Recognition of an Arm DNA-binding domain by an antibody Fv

A helical surface that mixes hydrophobic side chains with carboxylates poses a double problem: a binder must cover the former while compensating the latter for lost water. Here that surface belonged to an Arm DNA-binding domain-containing protein from Sphingobacteriaceae.

Target sequence: MEQEKRSTFKLLFYLKKNEPKKNGNVPVMGRITIDGIPKSFSTKLDINPNNWDLKHGRVLGKSAQALGTNLKLDNIRVRINKIYDDMLKDEGFATAQKVKLSFLGVGVMDDAILKVFKEQNEDFEKMVTSRPVGR

Starting antibody Fv: VH: EVQLVQSGAEVKKPGSSVKVSCKASGGTFSISNISWVRQAPGQGLEWMGVIIVAFRIANYAQKFQGRVTITADESTSTAYMELSSLRSEDTAVYYCARGFYFVFLLRSWGQGTLVTVSS VL: NFMLTQPHSVSESPGKTVTISCTRSSGSIESNNVQWYQQRPGSAPTTVIYENDLRSSGVPDRFSGSIDSSSNSASLTISGLKTEDEADYYCQSSEIRTILVVFGGGTKLTVL

Predicted structure:
């Protein structure tokens, strides 16, 4: 067992082709590998599998959808790298499981915040649009 | 290595409130989760709640909902737990404990703060 | 919400092996990590096992952790038992989605 502080880190994105959605898109998955131990997670994104660059783990093309999806993948990579770097600085070591759990927790919080924001906007819109015409 | 230093012991009357502080040194406070865990004499560990510092989100065990408030001050790297409407059964040692983001491995523990509630 | 159930006490002779169980009442034991803490009288708890089976730094190889999905439980096993192992042991798990941390009731280990 190594006691030297050598850590390897890899993140790749891949398609879960065995779970197609009704529109034919497939989920995009991430895989965090630290010191040879992999842990997979959902990016919550999906894509037409014909538009996926398998070699680079990205969406092909220059459409707004392709650019937007790749921006989201880039943001996931930045976030996971920050979590990994913070973990190394704070604890001196990292595991794929801890990085995955931290990333998922951030995602749960982002979803909760976004849901509250959407509900507040919808409530405001309903209040405004429910007024009679001519207001 | 992260160290957690808590405020000193307190003696309180029933019906009052107590606010215990937990100052972190070392590490990065903003990426912490800080749990509060109490232990009555001869009893086990009882989780009271946690704050996820980066998101300023606190959550509490159902038993303490409405009586406990957990906060954090990033400028002083200090977390606080306030427990109101104290009763004699709230006599316990109160610990703060630190994890990383949403990893609830509590690697660092404060020394504990004895709160005695008596008339 | 879920509970973690531990035996109240266990005892064994030096040199022997003990196993402390931790059974989760609802939801899968695999859904979140299980930690084990050791607490000696008058001291704060310290971590001995995290992520189900990883030892904290400085913890002897004779401490080990495991989970069993079929019984929905975790176990702490201490082999080559020594008198300094006499302490209280707590399992702990969590739910990230609801931001919930749960401790087991604790197990007093006596080394005869």
């Amino acid at each position: 067992m190594e006691q030297e502080k050598r850590s390897t880190f890899k993140l790749l994105f891949y398609l879960k082709k065995n779970e197609p959605k009704k529109n034919g898109n497939v989920p995009v998955m991430g895989r965090i590998t630290i010191d040879g131990i992999p842990k997979s997670f959902s990016t919550k994104l999906d894509i037409n599998p014909n538009n996926w660059d398998l070699k680079h783990g990205r969406v092909l093309g220059k459409s707004a959808q392709a650019l937007g999806t790749n921006l989201k993948l880039d943001n996931i990579r930045v976030r996971i790298n920050k979590i990994y770097d913070d973990m190394l600085k704070d604890e001196g070591f990292a595991t794929a499981q801890k990085v995955k759990l931290s990333f998922l927790g951030v995602g749960v919080m982002d979803d909760a915040i976004l849901k509250v924001f959407k509900e507040q906007n919808e409530d405001f819109e309903k209040m405004v649009t429910s007024r009679p015409v001519g207001r | 290595e992260v160290q957690l230093v808590q405020s000193g012991a307190e003696v309180k009357k029933p019906g009052s409130s107590v606010k215990v502080s937990c100052k972190a040194s070392g590490g990065t406070f903003s990426i912490s989760n800080i749990s509060w865990v109490r232990q009555a004499p001869g009893q086990g560990l009882e989780w009271m709640g946690v704050i996820i510092v980066a998101f300023r989100i606190a959550n509490y065990a159902q038993k303490f909902q409405g009586r406990v408030t957990i906060t954090a001050d990033e400028s002083t790297s200090t977390a606080y737990m306030e427990l109101s409407s104290l009763r004699s059964e709230d006599t316990a040692v109160y610990y703060c404990a630190r994890g990383f983001y949403f990893v609830f491995l509590l690697r660092s523990w404060g020394q504990g703060t004895l709160v005695t509630v008596s008339s | 919400n879920f509970m973690l159930t531990q035996p109240h006490s266990v005892s064994e002779s030096p040199g022997k092996t003990v196993t402390i169980s931790c059974t989760r009442s609802s939801g899968s034991i695999e859904s979140n990590n299980v930690q084990w803490y050791q607490q000696r009288p008058g001291s704060a708890p310290t971590t001995v096992i995290y992520e189900n089976d990883l030892r904290s730094s400085g913890v002897p190889d004779r401490f080990s952790g495991s989970i069993d999905s079929s019984s929905n439980s975790a176990s702490l096993t201490i082999s080559g038992l020594k008198t300094e192992d006499e302490a209280d042991y707590y399992c702990q798990s969590s739910e990230i989605r609801t931001i919930l941390v749960v401790f087991g009731g604790g197990t007093k280990l006596t080394v005869l």

Numbering is sequential along each chain, and antibody residues are marked heavy or light. The site ran from the target's acidic Asp86, Asp90 and Glu91, past Gln97, to nonpolar Val106 and Met109. All structures were predicted, and each effect came from comparing computed interfaces rather than from measurement. Each candidate was made from, and judged against, the best design so far.

1. Heavy Y101V, in CDR-H3, was predicted to bind much more weakly and was dropped. The tyrosine had rested against target Ile83, whereas the valine candidate could not be placed reliably. A short, β-branched side chain may have lacked the reach or disturbed the loop.

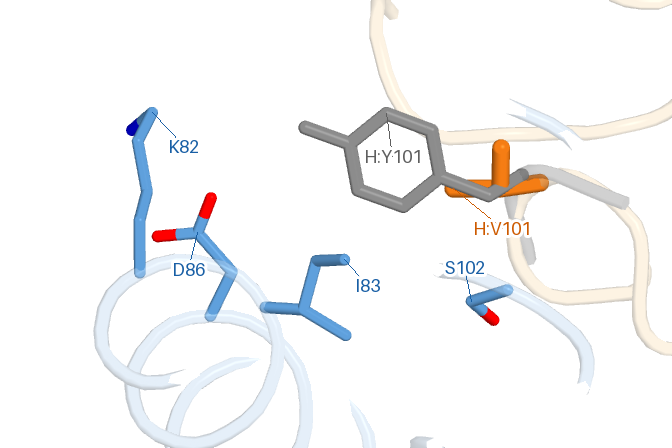
Heavy Y101V is shown with the old side chain gray, the new one orange, and target Lys82, Ile83, Asp86 and Ser102 blue. These views use one predicted model apiece and draw its polar contacts as dashes; some don't hold up in repeat predictions, and the text doesn't count them.

2. Heavy F100Y, in CDR-H3, gave a far poorer predicted binder and was set aside. Phenylalanine had lain across target Ile83, Asp86 and Met87, but tyrosine left the binding geometry uncertain. Its hydroxyl may have been costly to bury there.

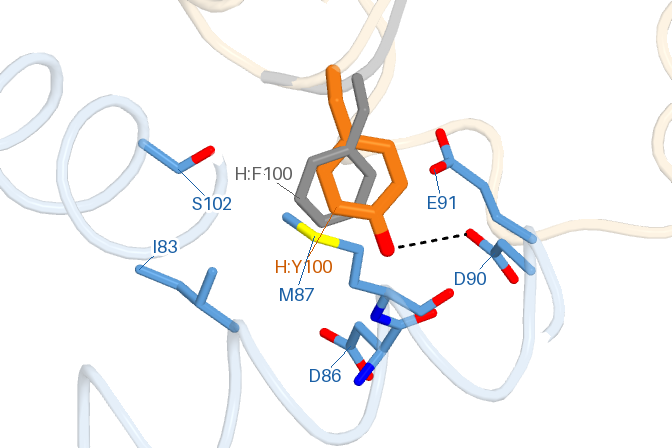
Heavy F100Y is shown near target Ile83, Asp86, Met87 and Asp90.

3. Light N33D, in CDR-L1, strengthened the modelled interaction and was kept. Aspartate preserved asparagine's hydrogen bond to target Gln97 and also nestled against that residue. A carboxylate probably made a better acceptor for the glutamine amide, with little change in size.

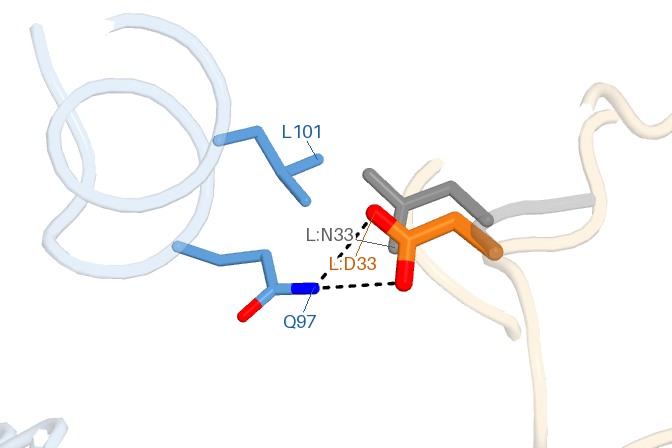
Light N33D appears beside target Gln97 and Leu101.

4. Light R97Y, in CDR-L3, left predicted binding about the same and was not adopted. Arginine had only grazed target Val108, while tyrosine leaned on it, and heavy Phe55 reached target Ile113. The added nonpolar contact brought no evident benefit.

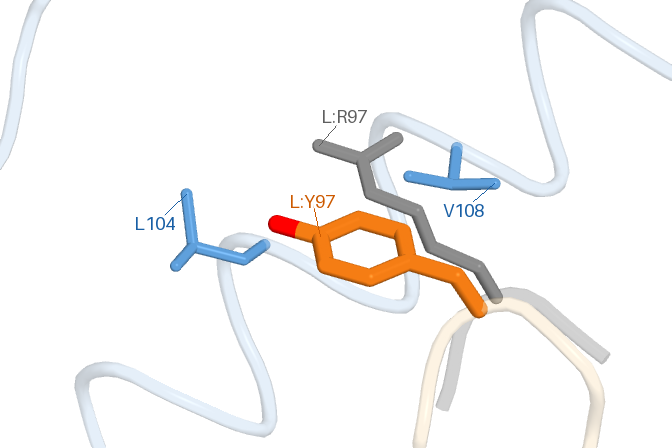
Light R97Y is drawn with target Leu104 and Val108.

5. Heavy F55Y+F100W, in CDR-H2 and CDR-H3, had a negative predicted effect and was discarded. Heavy Tyr55 kept target Met109 but lost Val106. Heavy Trp100 retained the phenylalanine's partners, reached target Glu91 and Ser102, and hydrogen-bonded to Asp90. Heavy Thr28 and Arg107 also gained polar contacts. These gains did not explain the result; the bulky indole may have fitted awkwardly, but neither swap was tested alone.

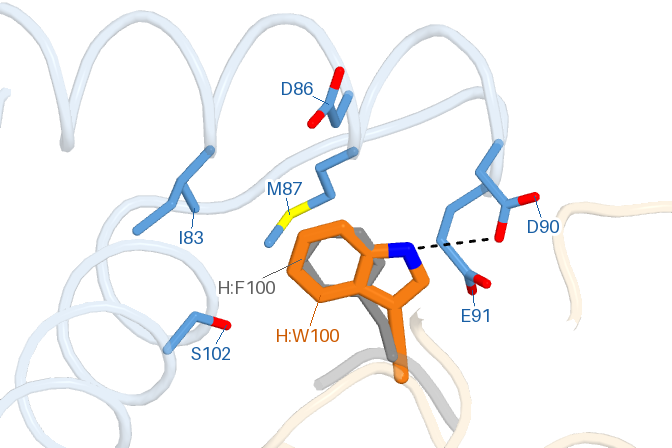
Heavy F100W is shown among target Ile83, Asp86, Met87, Asp90, Glu91 and Ser102.

6. Light I99L, in CDR-L3, was predicted to bind more tightly and was carried forward. Leucine made less contact with target Met109 than isoleucine had. Elsewhere, heavy Phe100 met target Asp90, and heavy Arg107 formed a salt bridge with target Glu91. The local contact did not account for the gain, though altered branching may have let the interface settle differently.

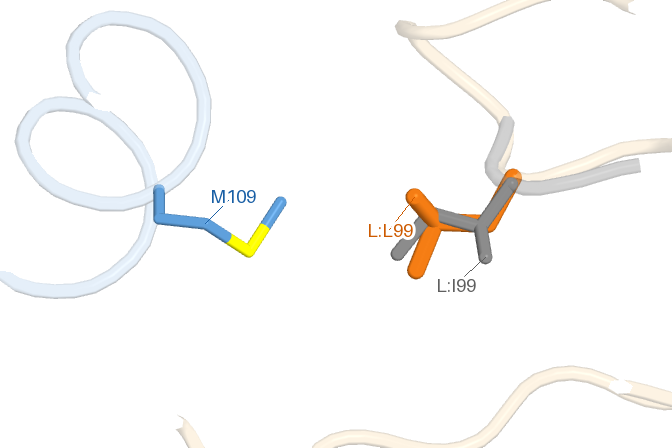
Light I99L appears next to target Met109.

7. Light D33S, in CDR-L1, made the modelled interaction much weaker, so aspartate stayed. The hydrogen bond to target Gln97 disappeared, and serine merely brushed Gln97 and Leu101. It was probably too short to span a gap that both asparagine and aspartate had bridged.

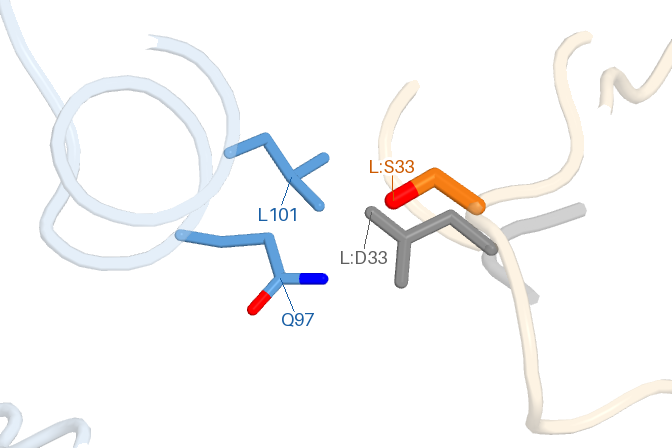
Light D33S is drawn with target Gln97 and Leu101.

8. Heavy F102H, in CDR-H3, had a strongly negative predicted effect and was rejected. The phenyl ring had covered target Ser102, Gly105, Val106 and Met109, but no dependable complex emerged with histidine. Glycine leaves a shallow hollow on a helix, and this one plausibly suited a nonpolar ring better than a polar imidazole.

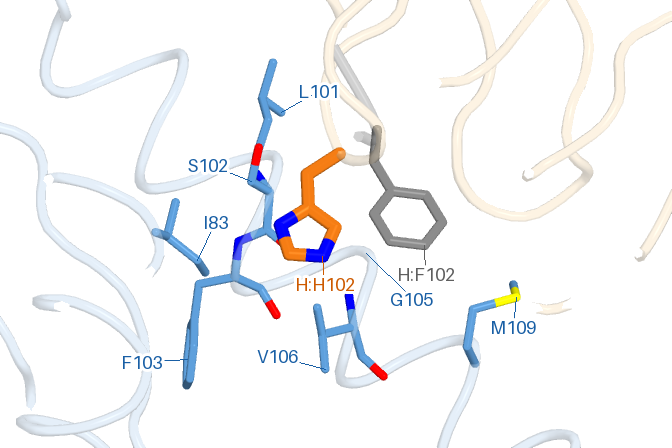
Heavy F102H is laid onto the earlier design's pose, near target Ser102, Gly105, Val106 and Met109.

9. Heavy I31N, in CDR-H1, gave a better predicted binder and became the best design so far. Isoleucine had pressed hydrocarbon against target Asp90, whereas asparagine supplied a hydrogen bond, probably a better substitute for water. Heavy Thr28 gained a hydrogen bond to the same aspartate, and heavy Arg98 paired with target Glu91, although heavy Arg107 came near the similarly charged target Lys98.

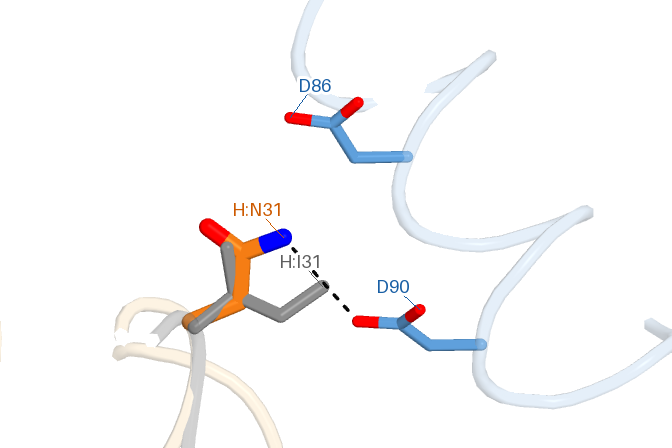
Heavy I31N is shown beside target Asp86 and Asp90.

10. Heavy T28I+N31T, both in CDR-H1, was predicted to bind more weakly and was not kept. Both side chains gave up hydrogen bonds to target Asp90, though the backbone bond from heavy position 28 survived. The new residues touched target Asp86, and the isoleucine also met Lys89. Target Glu91 lost heavy Arg98 and Phe100, while target Lys98 lost light Tyr50. Poorer pairing of the acids was a likely cause, not attributable to either swap alone.

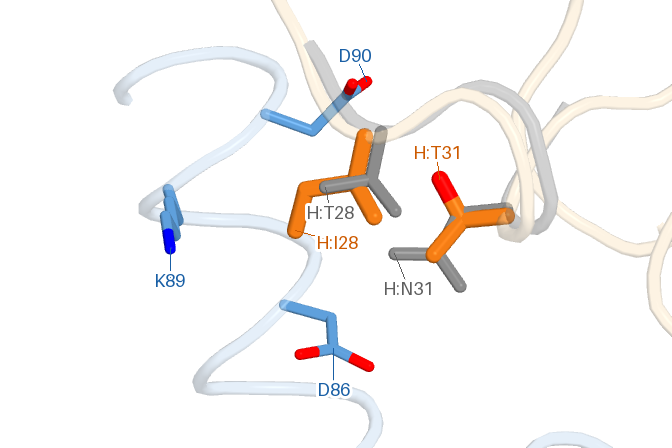
Heavy T28I+N31T appears with target Asp86, Lys89 and Asp90.

11. Heavy T28G+F102Q, in CDR-H1 and CDR-H3, greatly weakened the modelled interaction and was dropped. Glycine removed a hydroxyl that had bonded to target Asp90, and glutamine replaced the ring over target Gly105 and Val106 with a flexible amide. No reliable binding mode remained, and either loss could have been responsible.

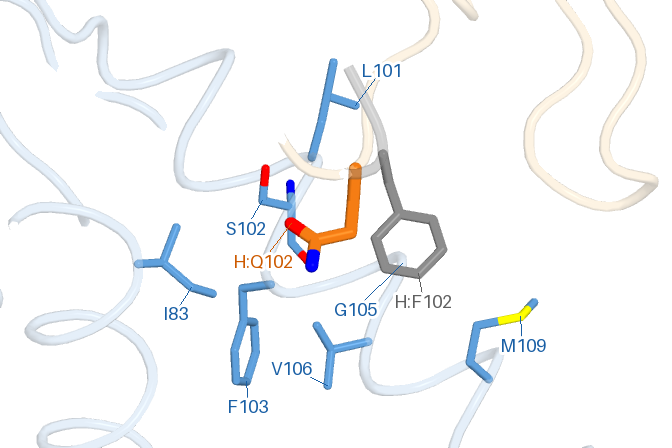
Heavy F102Q is overlaid on the earlier design's pose, beside target Ser102, Gly105, Val106 and Met109.

12. Light S57L, in CDR-L2, had an essentially neutral predicted effect, and serine was retained. Neither residue engaged the target consistently, so the added hydrocarbon presumably had nothing to cover.

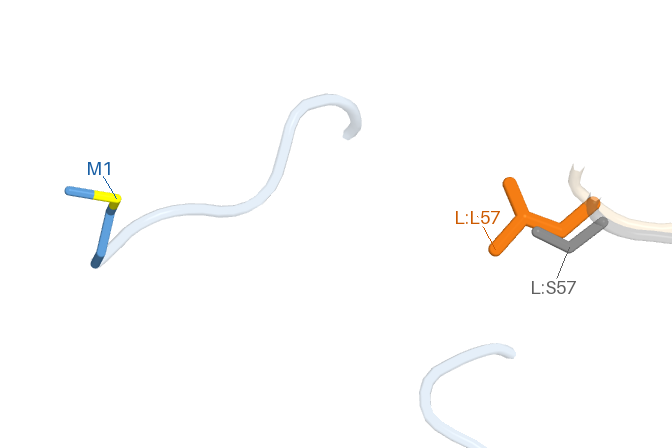
Light S57L is drawn with target Met1.

13. Heavy F102R+V103W, in CDR-H3, was a much poorer predicted binder and was set aside. Heavy Phe102 had covered the patch around target Gly105, and heavy Val103 had touched target Lys98. With no trustworthy placement for this candidate, buried charge and excess bulk were both plausible causes.

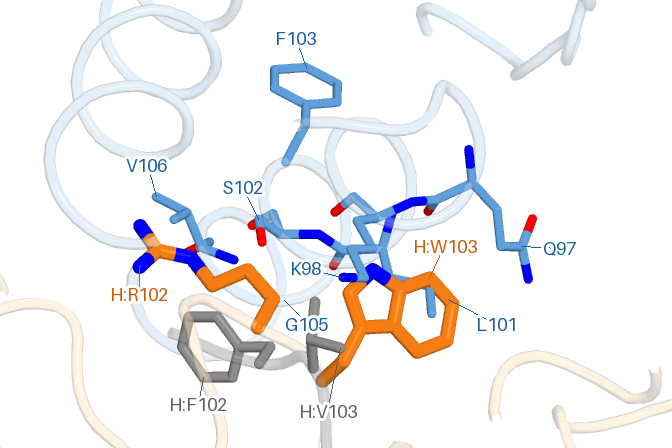
Heavy F102R+V103W is superposed on the earlier design's pose, near target Lys98, Leu101, Gly105 and Val106.

14. Heavy F55H, in CDR-H2, left the modelled interaction about as strong and was not carried forward. Histidine held target Met109 but released Val106. Heavy Tyr101 gained a hydrogen bond to target Asp86, while heavy Phe102 lost target Ser102. These changes may have offset one another.

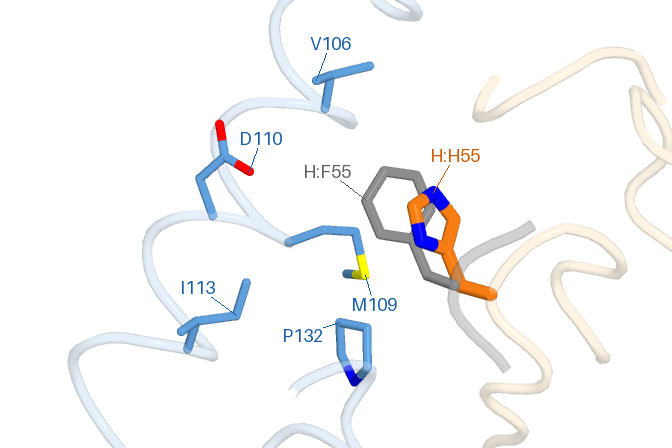
Heavy F55H appears near target Val106, Met109, Asp110 and Ile113.

15. Heavy F55Y+Y101L, in CDR-H2 and CDR-H3, had a positive predicted effect, and both swaps were kept. Heavy Tyr55 touched target Met109 but not Val106, and heavy Ile57 lost its contact with that methionine. Heavy Tyr101 had by then lain against target Ser102 and Val106; leucine met Ile83 and Ser102. It perhaps supplied the nonpolar reach that valine had lacked, but the credit belonged to the pair.

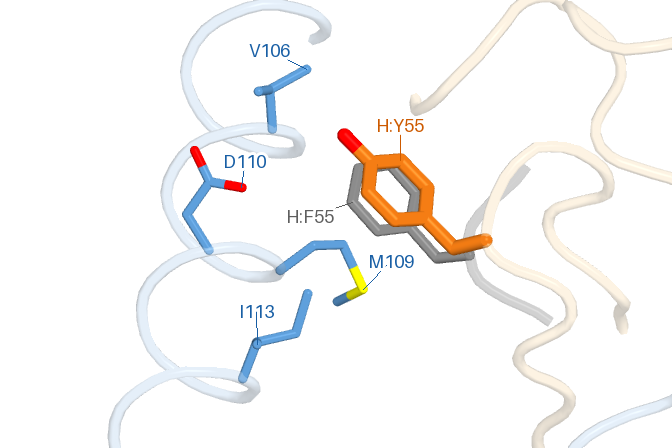
Heavy F55Y is shown with target Val106, Met109, Asp110 and Ile113.

16. Heavy F102Y, in CDR-H3, was predicted to bind more weakly, so phenylalanine remained. Tyrosine still covered target Gly105, Val106 and Met109 but lost Ser102. The shared benzene ring probably preserved a fit that histidine could not, while the hydroxyl carried a steric or desolvation cost.

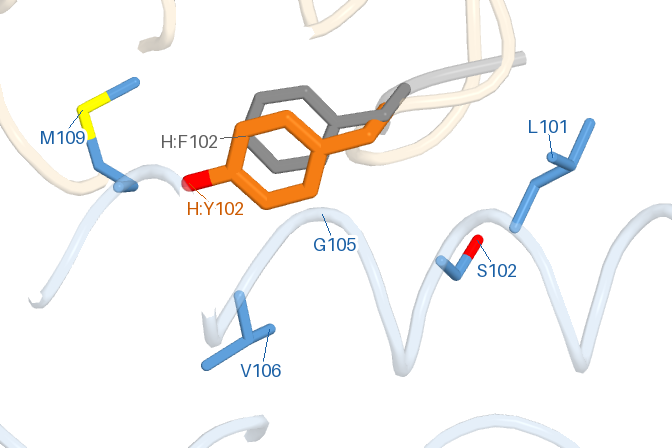
Heavy F102Y is drawn beside target Ser102, Gly105, Val106 and Met109.

Candidate 15 was the best overall and was predicted to bind far more tightly than the start. It carried heavy I31N+F55Y+Y101L and light N33D+I99L.

Final sequence: VH: EVQLVQSGAEVKKPGSSVKVSCKASGGTFSNSNISWVRQAPGQGLEWMGVIIVAYRIANYAQKFQGRVTITADESTSTAYMELSSLRSEDTAVYYCARGFLFVFLLRSWGQGTLVTVSS VL: NFMLTQPHSVSESPGKTVTISCTRSSGSIESNDVQWYQQRPGSAPTTVIYENDLRSSGVPDRFSGSIDSSSNSASLTISGLKTEDEADYYCQSSEIRTLLVVFGGGTKLTVL

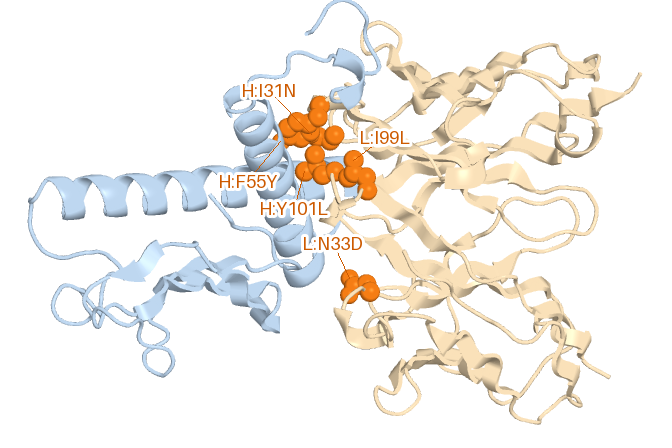
The whole final complex is shown with the target pale blue, the binder pale orange, and side chains that differ from the start as orange spheres.

The predictions favored a hydrophobic CDR-H3 centre: heavy Phe100 against target Met87 and its acidic neighbours, heavy Phe102 over target Gly105 and Val106, and heavy Leu101, introduced together with heavy Tyr55, against target Ile83. Around it they favored matched polar groups. Heavy Thr28 and Asn31 donated hydrogen bonds to target Asp90, and light Asp33 accepted one from target Gln97. Heavy Arg98 and Arg107 supplied salt bridges to the acidic patch, though neither was varied. Near target Met109, light position 99 did better with leucine than isoleucine, and heavy position 55 tolerated different rings.

The predictions disfavored polar replacements for either central phenylalanine, short side chains at heavy 101 or light 33, and the loss of hydrogen bonds to target Asp90. Extra nonpolar surface at the rim brought no computed gain.